The starting design was a 92-residue minibinder set against a pyridoxamine 5'-phosphate oxidase family protein from a Clostridiales bacterium.

Target sequence: MYKYEFFNCLDSLIADAKTAILATVDDDGRPKMRWMTPTTLKDRQGFIYSVAAKNSKKIDELSKNPKVEWMIQSRALDRIINIKGHINIIDNPSMKTEILQSIGKRLNVFWKINLENTEFVVLETVLEEAVYFEPMKGRTERIGFGEGDK

Starting sequence: QSRRELLAELIAILIRALSSSGDDRAWDFLLTFMARYLPDEDDDSVSDDALSIFSRRFSRSDLEKALRSSNNVDEEEVERALALYDAVIFGN

Predicted structure:
Amino acid sequence: MYKYEFFNCLDSLIADAKTAILATVDDDGRPKMRWMTPTTLKDRQGFIYSVAAKNSKKIDELSKNPKVEWMIQSRALDRIINIKGHINIIDNPSMKTEILQSIGKRLNVFWKINLENTEFVVLETVLEEAVYFEPMKGRTERIGFGEGDK
Amino acid sequence: QSRRELLAELIAILIRALSSSGDDRAWDFLLTFMARYLPDEDDDSVSDDALSIFSRRFSRSDLEKALRSSNNVDEEEVERALALYDAVIFGN
């Protein structure tokens, strides 16, 4: 699978499912998972963006251990992407505006949120490797995002 | 204003109100609920299942308590949110 095919699949899955599962590592080294609302930006390939409330427990845990895994799946469960990466926590107003607009456009509601009165951060996931999986066909493809093409 | 639009406005107020609360499960729920149950289309309705899920998660009294404890919404917004809740959930 070429990288451009992977990114097209990722965008398609996000548009179809709109939600995904993010796994983080807590203070005891245990995985914790929750539903998230991911998005991508067309001019920033190799990243997944999401938002979290600034005071959430996951923000404290990510500051100590940024290693994460995503599971993103189609609503029909016929296409799945698992992504290993790490999260940068971004509290930049320009980025917060851009990400909320991207999510809000998809959800048709976030344009009403007053950014100055909403305490949230952007989670930038840097993709390190992924597995694309079609469970009904037994198709599995691995993709690396290192400095050289893998 | 459609029931979908009223619910979307209510949720937008709640996301602001809960963003500093430390209740990240409620905040994450609202994002997930919008993604799963508010359609992208020009459908003016909200399904009975969506209304049931929302009202089971947020009773009127729990929602009022969360709004009034927030530093991110004023009294006018609290009153607006409660009016939206009554319109969407009870048809008032």

The binder sat on the target mainly through two helices. In the first, Ala8, Ile15, Arg16 and Ser19 lay along the target's stretch from Val109 to Glu119. In the second, Asp24 and Asp28 met the target's Ser56 to Lys58, Trp27 covered its Val51, Ala52, Ala53 and Phe120, and Thr32 rested on its Thr19 and Trp35.

All structures and binding outcomes here were computed, and none was tested by experiment. Each candidate was built from, and compared with, the working design, the best at that point. Edited positions always belong to the binder.

## Candidate 1: D28P, N72D

D28P with N72D was predicted to reduce binding sharply, and the starting design was kept. No reliable pose emerged. Asp28 had formed a salt bridge with target Lys58; proline removes that charge and tends to disrupt helices. Loop residue 72 also became acidic near target Glu119, so either edit could have contributed.

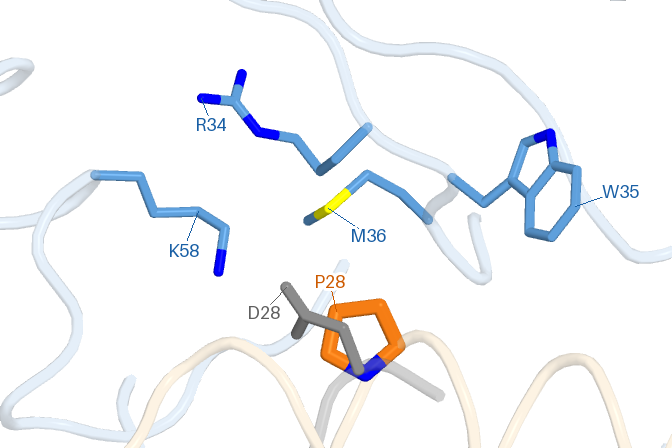
D28P overlaid on the earlier pose near target Trp35 and Lys58, with old side chains gray, new ones orange and target residues blue. Each close-up shows one of several predicted models, with close polar atoms joined by dashes; the discussion ignores those that don't recur across predictions.

## Candidate 2: S19G, S20G

The modeled complex suggested that S19G with S20G left binding essentially unchanged, and neither was adopted. Ser19 had hydrogen-bonded to the target's Glu119 backbone, and Ser20's backbone to target Asn55. The glycines only grazed these residues, while binder Ala12 gained contact with target Ile113. The serines appeared dispensable.

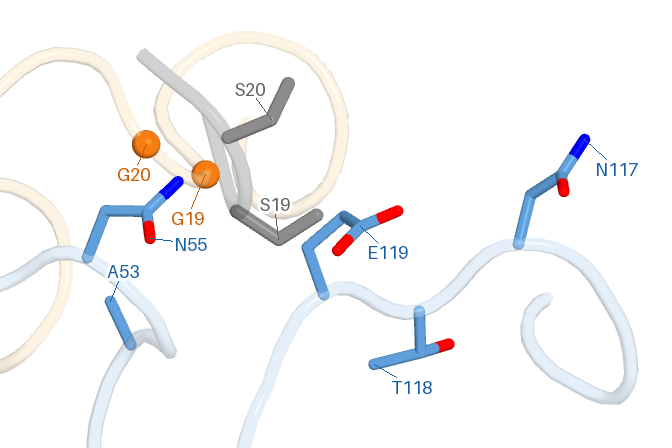
S19G and S20G beside target Asn55, Thr118 and Glu119.

## Candidate 3: A12L, R16Y

A12L with R16Y rendered the binder far less potent in prediction, and both were dropped. Ala12 had lain near target Lys112 and Ile113, and Arg16 against target Asn117. Bulkier groups may have crowded the first helix, but no dependable pose was available to show this.

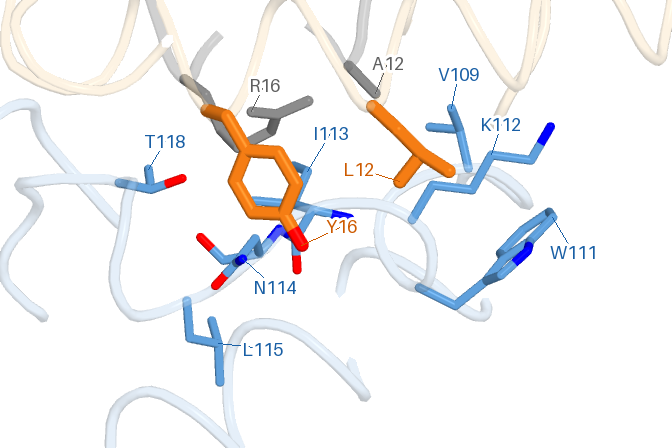
A12L and R16Y overlaid on the earlier pose near target Lys112, Ile113 and Asn114.

## Candidate 4: D24E, P39S

With D24E and P39S, the predicted hold on the target was tighter, and both entered the working design. Glu24 kept the aspartate's contact with target Ser56 and its hydrogen bond to the Lys57 backbone, and added a salt bridge to target Lys58, plausibly through its longer reach. Loop residue Ser39 made only glancing contacts, although its share could not be separated.

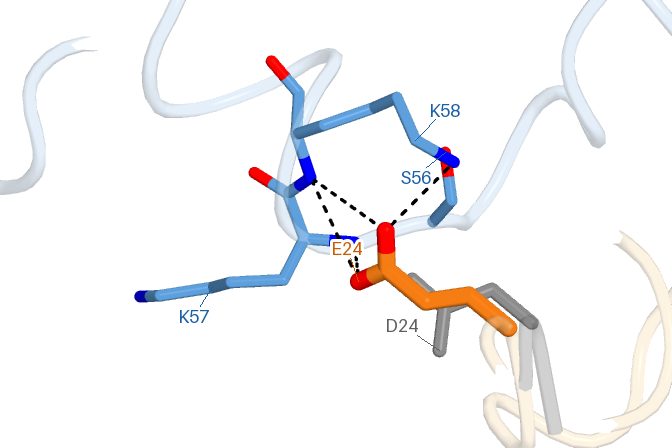
D24E beside target Ser56, Lys57 and Lys58.

## Candidate 5: D28S, T32I, L38F

What D28S, T32I and L38F produced was much weaker computed binding, and they were discarded. Ser28 lost the salt bridge to target Lys58. Ile32 still touched target Trp35 but no longer Thr19, whose hydroxyl may prefer a polar neighbor. Phe38, like the leucine, merely brushed target Leu107.

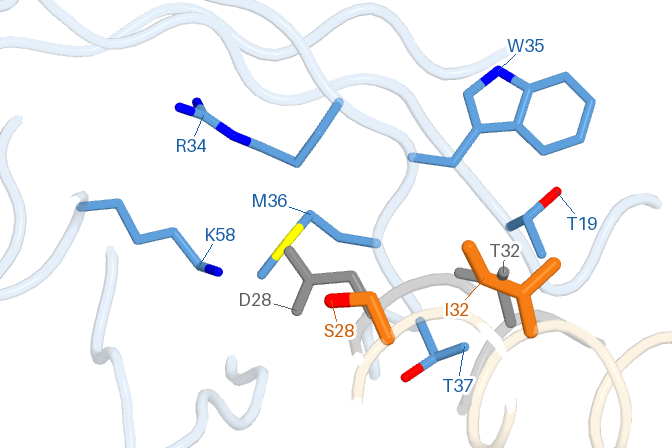
D28S and T32I near target Thr19, Trp35 and Lys58.

## Candidate 6: L31I, R36E

L31I with R36E was predicted to reduce binding greatly, leaving the working design unchanged. Leu31 had by then only skimmed target Thr37 and Val51, while Arg36 sat near the like-charged target Arg75. Reversing that charge might have been expected to help, yet no credible pose formed, and the earlier contacts did not explain why.

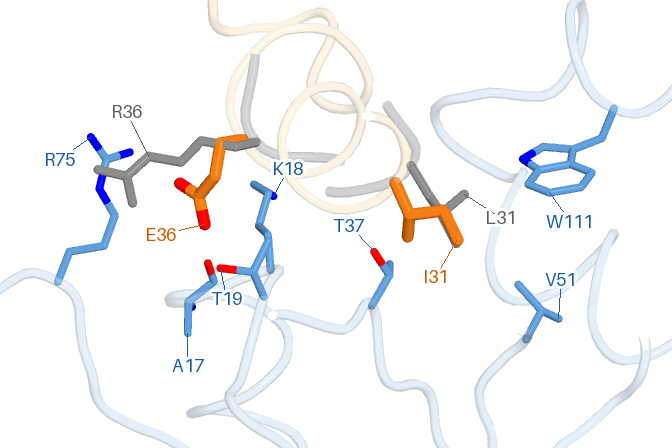
L31I and R36E overlaid on the earlier pose near target Thr37, Val51 and Arg75.

## Candidate 7: A12G, A35Q

Modeling suggested that A12G with A35Q loosened binding severely, and the pair was rejected. The pose became uncertain. Ala12 had grazed target Phe110, while Ala35 was ringed by target Lys18, Thr19, Thr37 and Leu107, where glutamine may have lacked room.

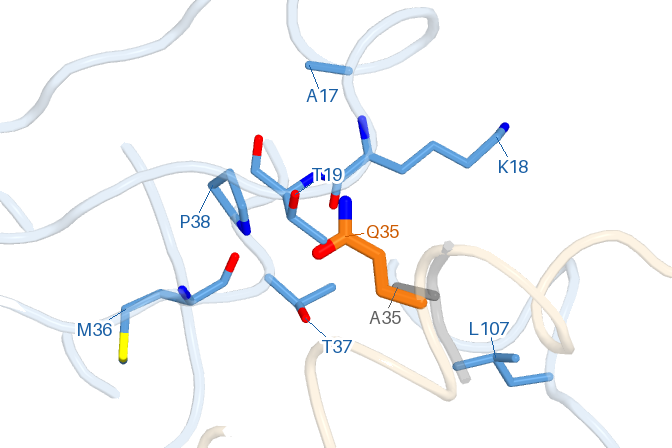
A35Q overlaid on the earlier pose among target Lys18, Thr19, Thr37 and Leu107.

## Candidate 8: A12G, L31V, R36Q

A12G, L31V and R36Q made the binder more potent in prediction, and all were carried forward. The smaller Val31 packed against target Thr37, Val51 and Trp111. Neutral Gln36 removed the like-charge pairing and hydrogen-bonded to target Thr19 and the Ala17 backbone. Binder Thr32 gained hydrogen bonds to target Thr37, suggesting a closer-seated second helix. Gly12 made little contact, and its tolerance here pointed to A35Q as the previous candidate's likelier liability.

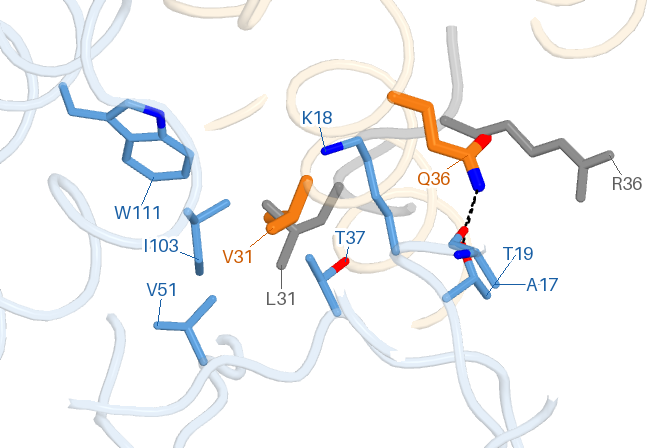
L31V and R36Q near target Ala17, Thr19, Thr37 and Val51.

## Candidate 9: E9R, I15L

Under E9R and I15L, the computed hold was far looser, and neither was kept. Glu9 had rested on target Phe110 and Ile15 on target Trp111. Charge reversal or altered branching could have disturbed this packing, but the resulting pose was too uncertain to interpret.

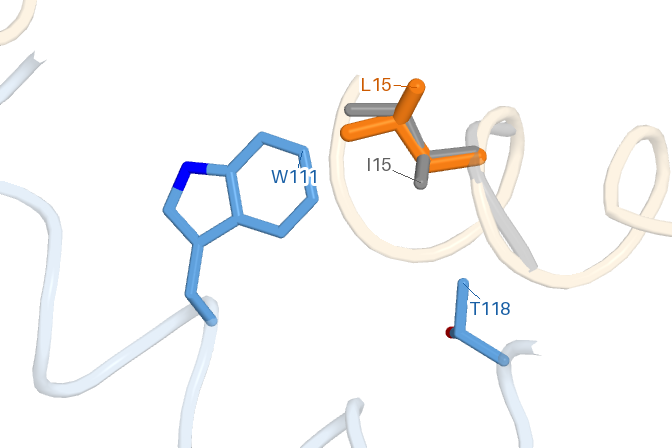
I15L overlaid on the earlier pose near target Trp111 and Thr118.

## Candidate 10: Q36Y, D40Q

Q36Y with D40Q produced much weaker predicted binding and was set aside. No trustworthy pose remained. A rigid tyrosine probably could not reproduce glutamine's hydrogen bonds to target Ala17 and Thr19, whereas loop residue Asp40 had only brushed target Arg106.

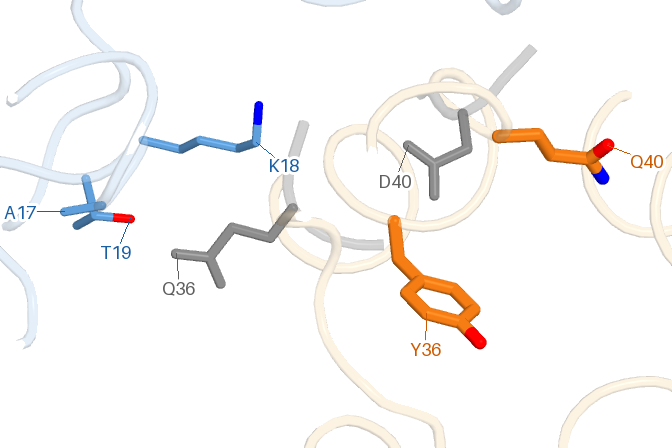
Q36Y and D40Q overlaid on the earlier pose, with target Ala17, Lys18 and Thr19.

## Candidate 11: Q36N, E41L

The prediction for Q36N with E41L was a steep reduction in binding, and both were dropped. Again no pose was reliable. Asparagine retains the amide but is one carbon shorter, perhaps too short for target Ala17 and Thr19. Loop residue Glu41, whose backbone had bonded to target Arg106, also lost its charge.

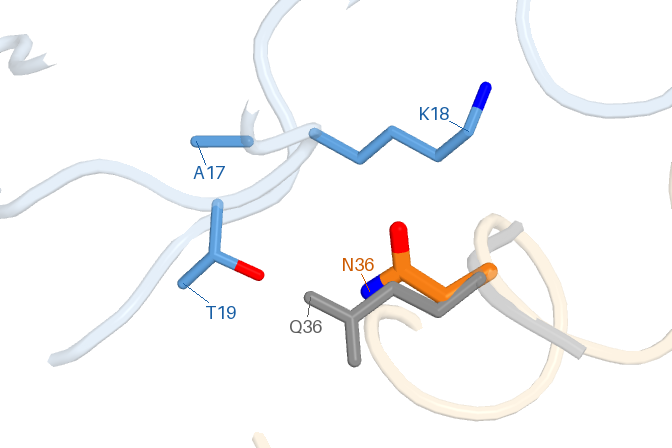
Q36N overlaid on the earlier pose near target Ala17, Lys18 and Thr19.

## Candidate 12: E5D, E24A

The model indicated that E5D with E24A loosened binding drastically, so the working design stood. The complex had no convincing pose. Alanine could not maintain Glu24's salt bridge to target Lys58, a likelier cause than shortening Glu5, which had scarcely reached target Phe110.

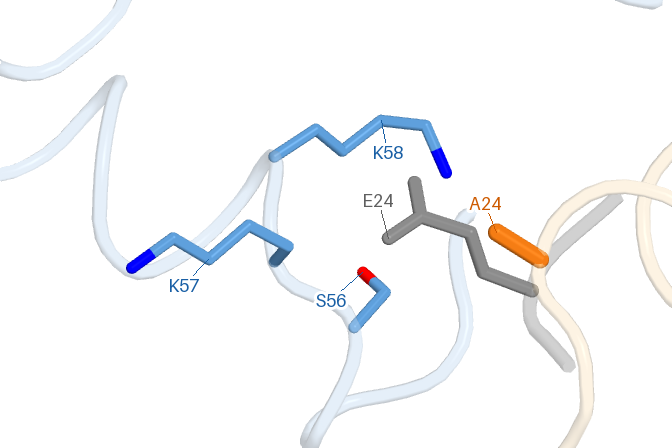
E24A overlaid on the earlier pose beside target Ser56, Lys57 and Lys58.

## Candidate 13: R4K, T32N

R4K with T32N was expected to make the binder more potent, and both were adopted. Asn32 kept threonine's hydrogen bonding to target Thr37 and extended it to Thr19, as suits an amide that both donates and accepts. Lys4 moved against target Arg106 despite their like charges, and binder Glu24 lost some packing on target Lys57. The added hydrogen bond seemed the more plausible benefit.

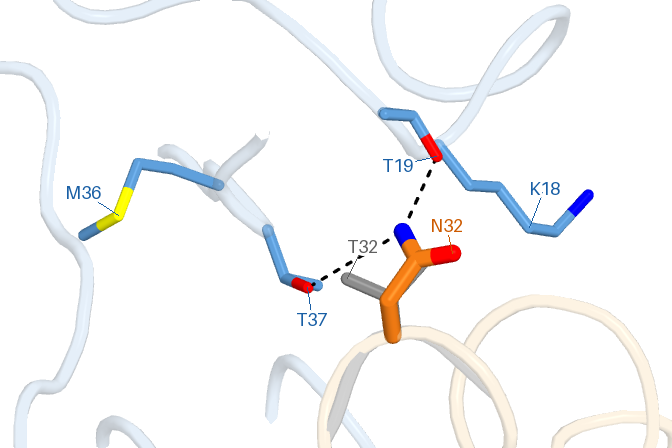
T32N beside target Lys18, Thr19 and Thr37.

## Candidate 14: W27F, N72K

With W27F and N72K, the modeled hold was tighter, and both joined the working design. Phe27 gave up target Val51 but still covered Ala52, Ala53 and Phe120. Lys72 formed a salt bridge with target Glu119, where asparagine had made no steady contact. Binder Ile15 also shifted from target Trp111 to Ile113. Charge pairing and a better-fitting ring may both have helped.

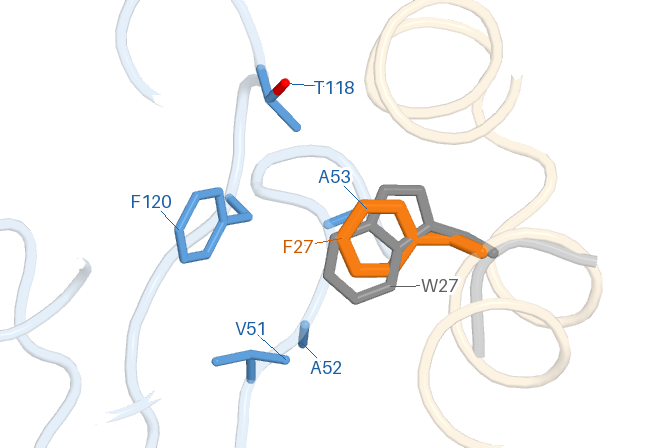
W27F against target Val51, Ala52, Ala53 and Phe120.

## Candidate 15: R16E, F27H

R16E with F27H yielded far weaker computed binding, and neither was retained. No dependable pose was found. Histidine placed a polar ring where phenylalanine had covered a nonpolar patch, while glutamate reversed the charge of Arg16, which had lain against target Asn114 and Asn117. Either could have been responsible.

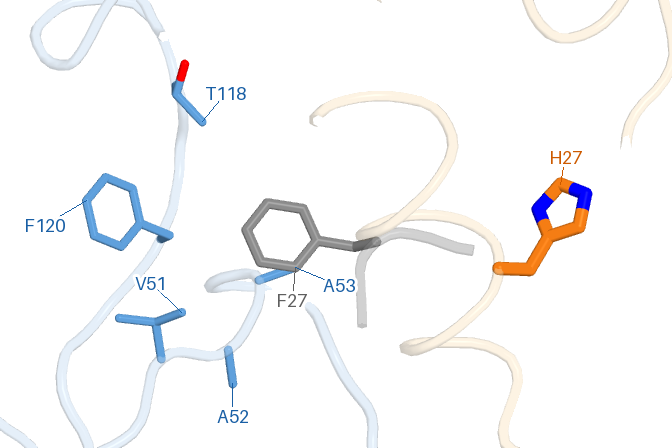
F27H overlaid on the earlier pose near target Ala52, Ala53 and Phe120.

## Candidate 16: L38F, K72P

L38F with K72P was predicted to reduce binding, and the pair was not adopted. Phe38 packed on target Leu107 and made a backbone hydrogen bond with Arg106, but Pro72 lost the salt bridge to target Glu119. The pose shifted, separating binder Ile15 from target Ile113 and binder Met34 from target Phe110. These losses apparently outweighed the gains.

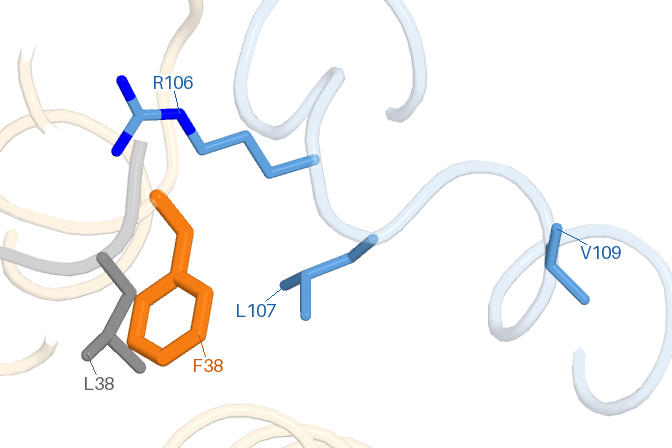
L38F beside target Arg106, Leu107 and Val109.

## The final design

Candidate 14 was the best overall, with a confidently modeled interface and far better predicted binding than the start. It carried R4K, A12G, D24E, W27F, L31V, T32N, R36Q, P39S and N72K.

Final sequence: QSRKELLAELIGILIRALSSSGDERAFDFLVNFMAQYLSDEDDDSVSDDALSIFSRRFSRSDLEKALRSSNKVDEEEVERALALYDAVIFGN

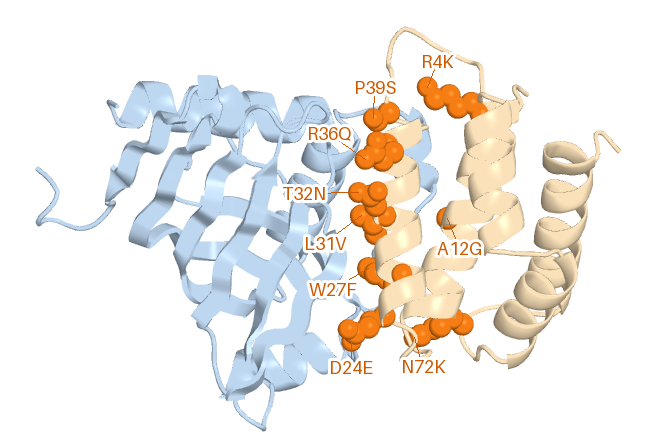
The final complex, with the target pale blue, the binder pale orange and side chains that differ from the start as orange spheres.

Because edits always came in groups, preferences at single positions remained inferences. The predictions favored an interface carried by the binder's second helix. Acidic Glu24 and Asp28 paired with target Lys58, a nonpolar ring at 27 covered target Ala52, Ala53 and Phe120, and a compact valine at 31 fitted against target Thr37, Val51 and Ile103. Neutral amides suited the polar patch: Asn32 bonded to target Thr19 and Thr37, and the longer Gln36 to target Ala17, Thr19 and Arg75. Beyond this helix, Ile15 packed on target Ile113 and a positive charge at 72 complemented target Glu119.

The predictions disfavored candidates that removed the acid at 24 or 28, enlarged 12 or 35, put histidine at 27 or isoleucine at 31 or 32, replaced Ile15, Arg16 or Gln36, or placed aspartate or proline at 72.